Mutating a nanobody against an integrase DNA-binding domain-containing protein

The target is an integrase DNA-binding domain-containing protein from Pseudomonadota.

Target sequence: MMVPPMALTDLKVKNLKPKGKPYKVSDFDGLFVSVQPNGSKLFRFKYRLNGKEGLLSFGKYPAVSLLKVR

Starting nanobody, numbered sequentially along the chain: QVQLVESGGGLVQAGGSLRLSCAASESISSFFYIGWFRQAPGPEREFVATIFWRIGFTYYRNSVKGRFTISRDNAKNTVYLQMNNMKPEDTAVYYCAAATGGGGLGEVSYDYWGQGTQVTVSS

The two are predicted to dock like this:
Amino acid sequence: MMVPPMALTDLKVKNLKPKGKPYKVSDFDGLFVSVQPNGSKLFRFKYRLNGKEGLLSFGKYPAVSLLKVR
Amino acid sequence: QVQLVESGGGLVQAGGSLRLSCAASESISSFFYIGWFRQAPGPEREFVATIFWRIGFTYYRNSVKGRFTISRDNAKNTVYLQMNNMKPEDTAVYYCAAATGGGGLGEVSYDYWGQGTQVTVSS
């Protein structure tokens, strides 16, 4: 049985733990959470424009939530 | 089914202001982002600005930052583009566009498009 295309939940974001290096956890459609070694969780959006990739930063969890960015 | 209708275009003197409106025929709460493109003489529509509907995050092309402001009115299902300190190079047909999914900010990522409104800036 296939899992729904939305990879993240609010609970999963809350429970992401820092590691020694920055890491990403993807949601759907270019949205992801970047987890920093200091524990910061940043919502970001990867996009293409004019054949080039770009990156937007929506802000930090929990002031910015998964429901708000979707 | 979803229709976007632009209004507010016209003739304005350089240094002047115009406000464009984009009214949606249905509630736009299901859209991820809504933005503006423009087409002057040239091969493609140029990205101008977008607003991520729920979070209110805005993003602008560099040449319009500080002069243009995109905003939304949830109750009216309407997005606005306030254009201040306008320049002759802002002359174009302006198109409103909406995206239900993400993946990009280029025109191919927008699912719905308006018919456009002409903006002309005279010197």

Every structure and effect described here is a computed prediction, and no binding was measured.

The first mutant is F52L/G102N. The binder's F52, in CDR2, rests against target F45, L56 and F58, while G102, in CDR3, only grazes target D29 and F45. Computed binding goes down sharply, and no reliable complex emerges. Leucine may cover the hydrophobic patch less well than a ring, or asparagine may be too polar for its surroundings, but the pair does not separate these effects. The starting design remains the template.

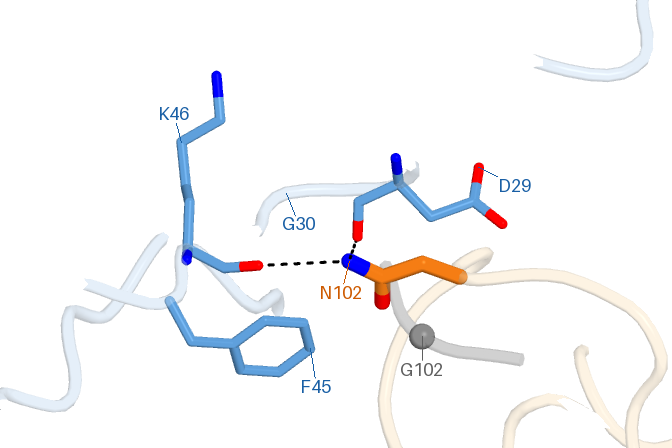
G102N beside target D29, G30, F45 and K46, with the old side chain in gray, the new one in orange and target residues in blue. Only one of the repeated predictions is pictured each time, with dashes for its possible hydrogen bonds; a bond that most other predictions lack is treated as absent in the text.

G102M changes the same lightly touching CDR3 glycine on its own. It is expected to enhance affinity greatly. The methionine lies against target F28, L31, F45 and F58, and its backbone hydrogen-bonds to D29 and to the backbone of G30. Elsewhere, binder F32 gains contact with target M6, binder I55 loses target V69, and binder G103 gives up a backbone hydrogen bond to D29. The likely reason for the gain is that a long, flexible, nonpolar side chain fills a hydrophobic pocket that glycine leaves empty. This mutant becomes the template.

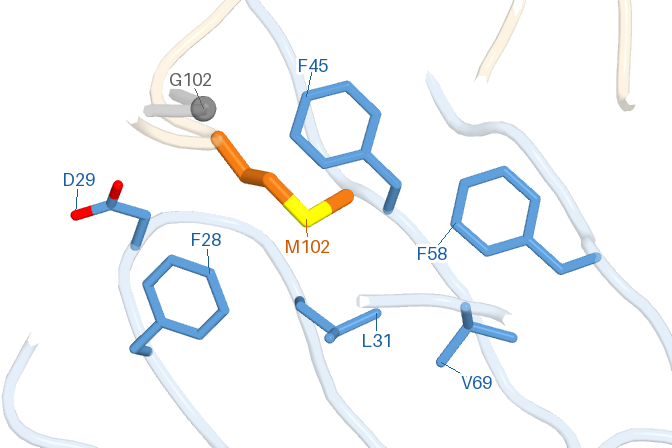
G102M among target F28, D29, L31, F45, F58 and V69.

I55V/L105E alters both CDR2 and CDR3. Binder I55 touches target F58 and V64 and shares a backbone hydrogen bond with K68. Binder L105 lies against target F45 and Y47, with a backbone hydrogen bond to R48. Computed binding falls steeply, leaving the binding mode uncertain. Valine shortens one hydrophobic contact, and glutamate brings a charge up against aromatic rings. Burying that charge seems the costlier change, though neither is tested alone.

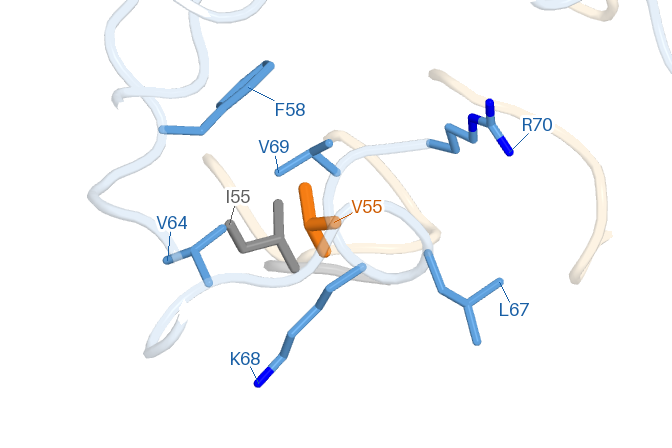
I55V, overlaid on the template's pose, with target F58, V64, L67, K68, V69 and R70.

F52V returns to the binder phenylalanine that sits against target F45, L56 and F58. This single mutation is expected to reduce affinity greatly, and the nanobody has no dependable placement. Valine is hydrophobic but much smaller, so it probably cannot span these three strand residues.

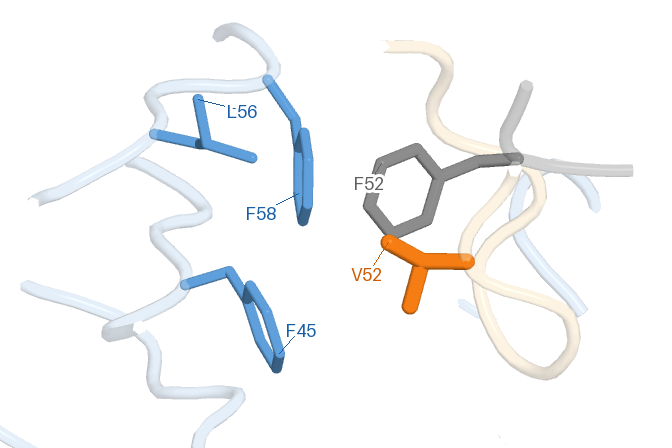
F52V with target F45, L56 and F58.

F52I puts a somewhat longer branched side chain in place of the same ring, facing the same patch. Again computed binding goes far down, with no convincing complex. Taken with valine, and consistent with the earlier leucine pair, this suggests that hydrophobicity alone is insufficient at binder position 52. The size and flat face of phenylalanine appear to matter beside the target's own rings. The template keeps F52.

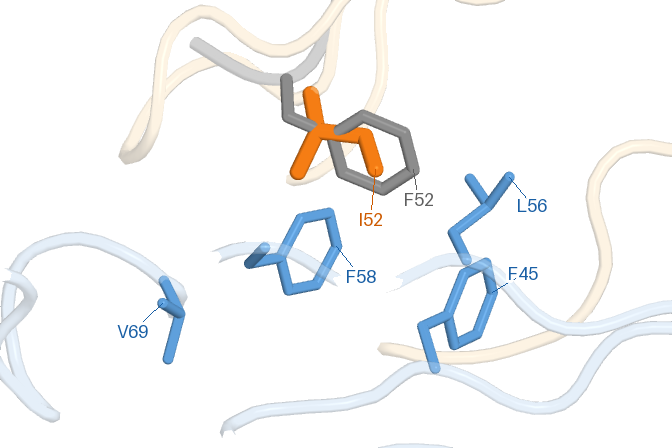
F52I, overlaid on the template's pose, with target F45, L56, F58 and V69.

In F57P/G106L, the binder's CDR2 residue F57 starts out against target L56 and F58, and its CDR3 residue G106 forms a backbone hydrogen bond with target R48. A large drop in computed binding follows, and the complex is poorly defined. Proline removes an aromatic contact and constrains the backbone, while leucine adds bulk where the two main chains meet. Either could be responsible.

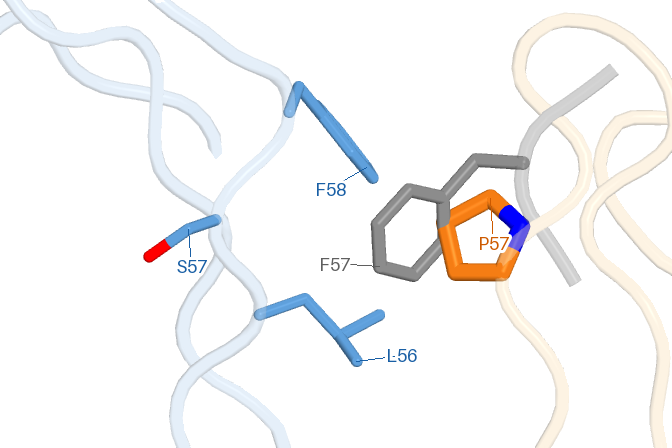
F57P with target L56, S57 and F58.

F57Y/M102Y introduces two tyrosines. Binder F57 contacts target L56 and F58, and binder M102 occupies the pocket formed by target F28, L31, F45 and F58. Computed binding is essentially unchanged. Y57 keeps the contacts of the phenylalanine. Y102 keeps the pocket contacts and the hydrogen bonds to D29 and G30, and also reaches target V69, hydrogen-bonding to its backbone. Binder L105 picks up target L49. The pocket seems able to hold a ring, perhaps because the hydroxyl finds a partner, but the added contacts bring no net gain. The template retains F57 and M102.

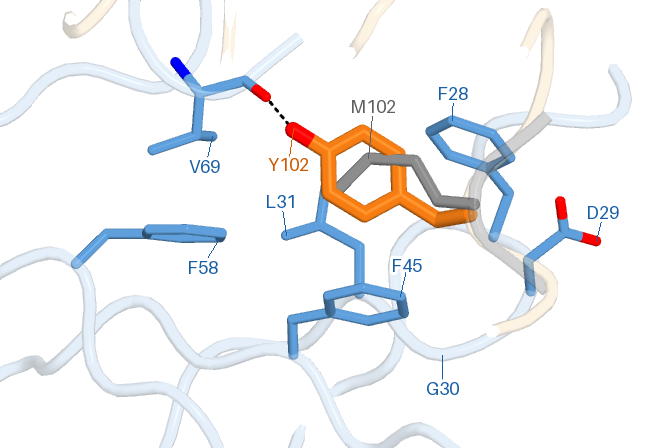
M102Y among target F28, D29, G30, L31, F45, F58 and V69.

R54E reverses a charge in CDR2, where the binder's arginine lies along target K68 and hydrogen-bonds to the backbone of R70. The swap is expected to reduce affinity severely, and no trustworthy pose results. Charge alone would suggest the opposite, since both target neighbors are basic. Glutamate, however, is shorter and cannot donate a hydrogen bond to a backbone carbonyl, so arginine's reach and donor groups may be what counts.

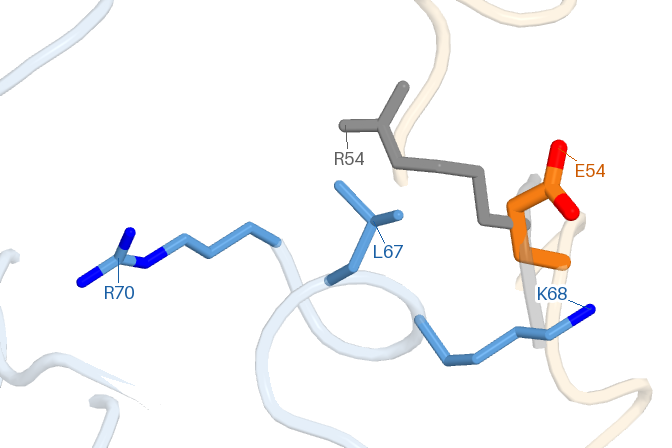
R54E with target L67, K68 and R70.

R54I/M102S replaces that arginine, with its contacts to target K68 and R70, together with the methionine in the target's F28, L31, F45 and F58 pocket. Computed binding goes down heavily, and the nanobody's position is unresolved. Isoleucine, like glutamate, lacks a side-chain donor, and serine is too small to fill the pocket. Both losses are plausible, and their shares are unknown.

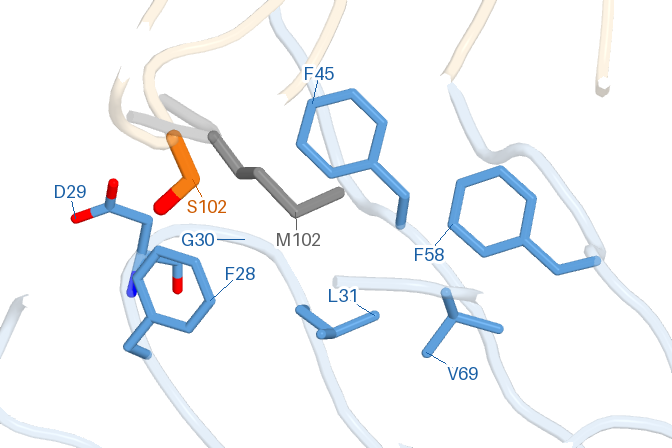
M102S, overlaid on the template's pose, with target F28, D29, G30, L31, F45, F58 and V69.

F32Y/I55W enlarges two binder residues. F32, in CDR1, touches target M6, F28 and R70, and I55 sits against target F58 and V64 with its backbone bonded to K68. The pair is expected to reduce affinity greatly and yields no credible complex. Tryptophan is the bigger change and may crowd the space beside the target's helix, although the added hydroxyl at position 32 could also contribute.

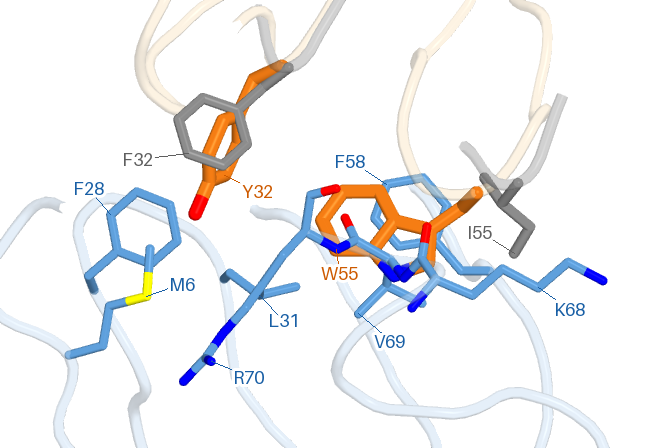
I55W and F32Y, overlaid on the template's pose, with target M6, F28, L31, F58, K68, V69 and R70.

F32I/G103D again changes the binder ring next to target M6, F28 and R70, along with a CDR3 glycine that brushes target D29 and F45. Computed binding drops a long way, without a settled pose. An aspartate close to D29 could be repelled by it, and a branched residue may fit poorly at position 32. The two cannot be disentangled here.

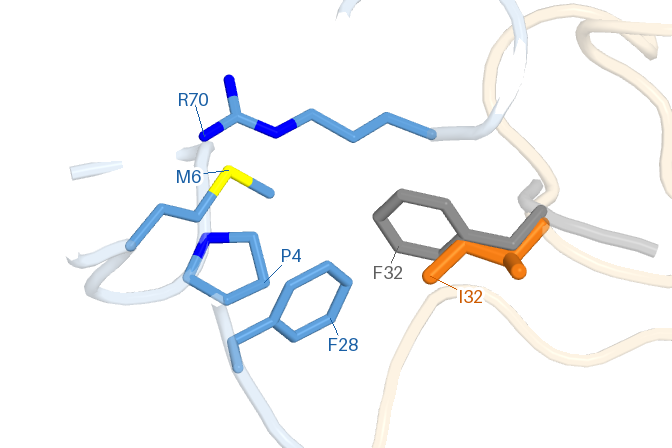
F32I, overlaid on the template's pose, with target P4, M6, F28 and R70.

F32V/G104N shrinks the same CDR1 residue further and replaces binder G104, which lightly contacts target F45, Y47 and R48. Here too computed binding goes down by a wide margin, and the arrangement of the chains is uncertain. Valine may fall short of the ring's partners. Alternatively, the loop may need glycine's flexibility just ahead of the backbone hydrogen bonds made by binder residues 105 and 106. The template still carries only G102M.

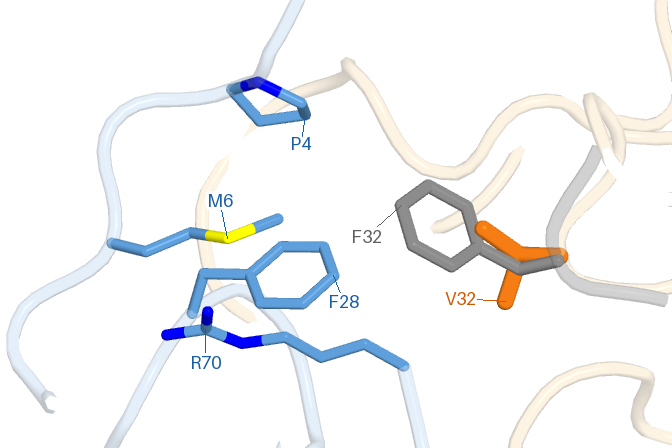
F32V, overlaid on the template's pose, with target P4, M6, F28 and R70.

G103T/G106D replaces two CDR3 glycines. Binder G103 skims target D29 and F45, and G106 is hydrogen-bonded to the backbone of target R48. Computed binding goes up. T103 now rests against D29, while D106 preserves the bond to R48 and touches target L49. Binder L105 also gains L49, and binder I55 loses target F58. The side chains may add contact area and make a glycine-rich loop less floppy, though neither can be credited alone. Position 106 evidently need not be glycine. Both mutations enter the template.

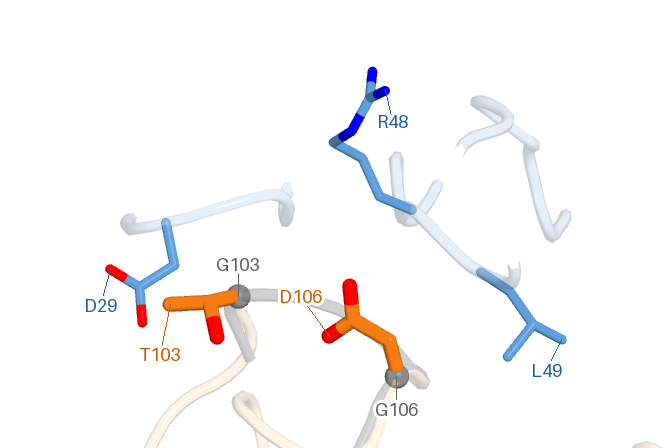
G103T and G106D with target D29, R48 and L49.

Y33G/G104D removes the CDR1 ring of binder Y33, which contacts target F45, and places a charge at binder G104, in faint contact with target F45, Y47 and R48. This is expected to reduce affinity greatly, and no well-defined complex forms. Losing the tyrosine probably uncovers part of F45. Both replacements of G104 appear in much poorer mutants, which hints at a need for glycine, but each comes with a second mutation.

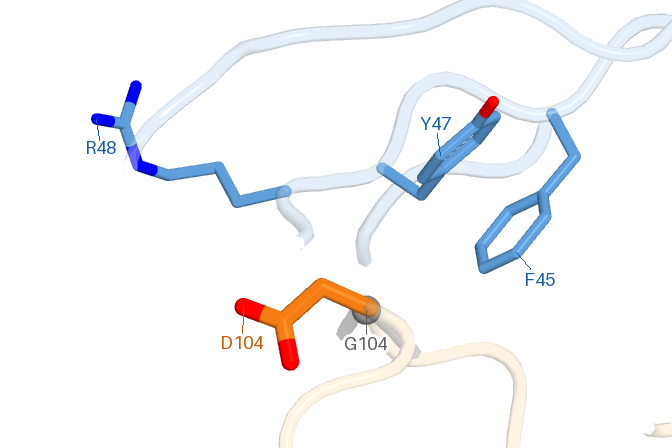
G104D, overlaid on the template's pose, with target F45, Y47 and R48.

F32K/W53I changes binder F32, against target M6, F28 and R70, and binder W53, a CDR2 residue with no consistent target contact. The combination is expected to enhance affinity. K32 keeps F28 and R70 but loses M6, I53 likewise makes no lasting contact, and binder D106 no longer touches target L49. These contacts do not explain the gain. Lysine's long aliphatic stem may stand in for the ring, or isoleucine may help shape CDR2. Position 32 clearly need not be aromatic, so lost aromaticity is an unsafe explanation for the earlier isoleucine and valine results. This mutant becomes the template.

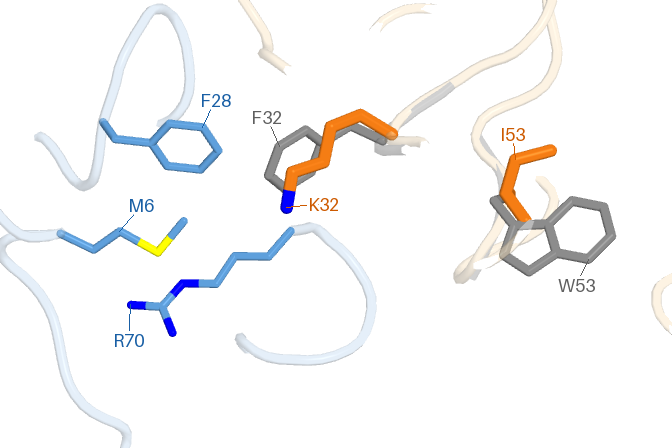
F32K and W53I with target M6, F28 and R70.

M102S/T103G trims two neighbors in CDR3. Binder M102 fills the pocket of target F28, L31, F45 and F58 and bonds through its backbone to D29 and G30, while T103 touches D29. Computed binding goes down sharply. S102 only grazes D29 and F45, without the hydrogen bonds, and G103 makes faint contacts with target D29, G30 and F45 through R48. Binder K32 loses target F28 and binder Y33 loses F45, although D106 regains L49. The emptied pocket is the likelier cause, since glycine at 103 served in the earlier G102M template. The template is unchanged.

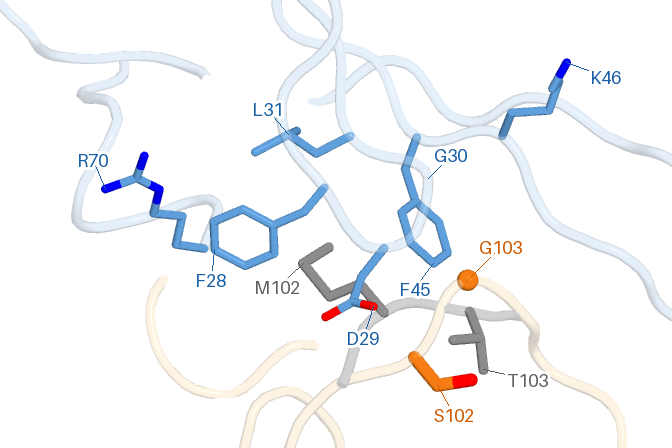
M102S and T103G with target F28, D29, G30, L31, F45, K46 and R70.

The best design overall carries F32K/W53I/G102M/G103T/G106D. Its computed binding is far above that of the starting nanobody, and its interface is predicted with confidence.

Final sequence: QVQLVESGGGLVQAGGSLRLSCAASESISSFKYIGWFRQAPGPEREFVATIFIRIGFTYYRNSVKGRFTISRDNAKNTVYLQMNNMKPEDTAVYYCAAATGMTGLDEVSYDYWGQGTQVTVSS

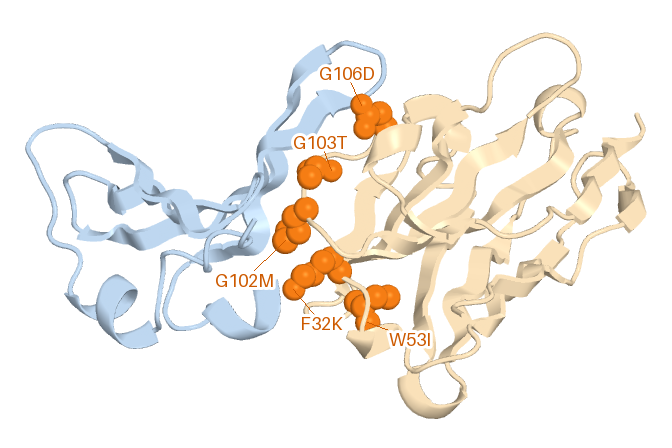
The final complex, with the target in pale blue, the binder in pale orange and side chains that differ from the start as orange spheres.

The predictions favor a binder that covers the hydrophobic face of the target's strands. The clearest gain comes from a large, mostly nonpolar residue at binder position 102, methionine or apparently tyrosine, against target F28, L31, F45 and F58. Phenylalanine is favored at binder 52, against target F45, L56 and F58. Around these, the best design keeps an aromatic ring at 57 on target L56 and F58, Y33 on F45, Y59 hydrogen-bonded to Y47, framework F47 on L49, and L105 on F45, Y47 and L49.

At the edges, the predictions favor arginine at binder 54, which in the final design bonds to the backbone of target L67 and lies along K68, with I55 beside target V64 and K68. They also favor CDR3 backbone hydrogen bonds to target D29, G30 and R48. The binder pairs T103/D106 and K32/I53 each help as a unit.

The predictions argue against valine or isoleucine at binder 52, glutamate at 54, and small residues at 102. With less certainty, because these appear only in pairs, they discourage tryptophan at 55, proline at 57, acidic residues at 103 and 105, and replacing Y33 or G104.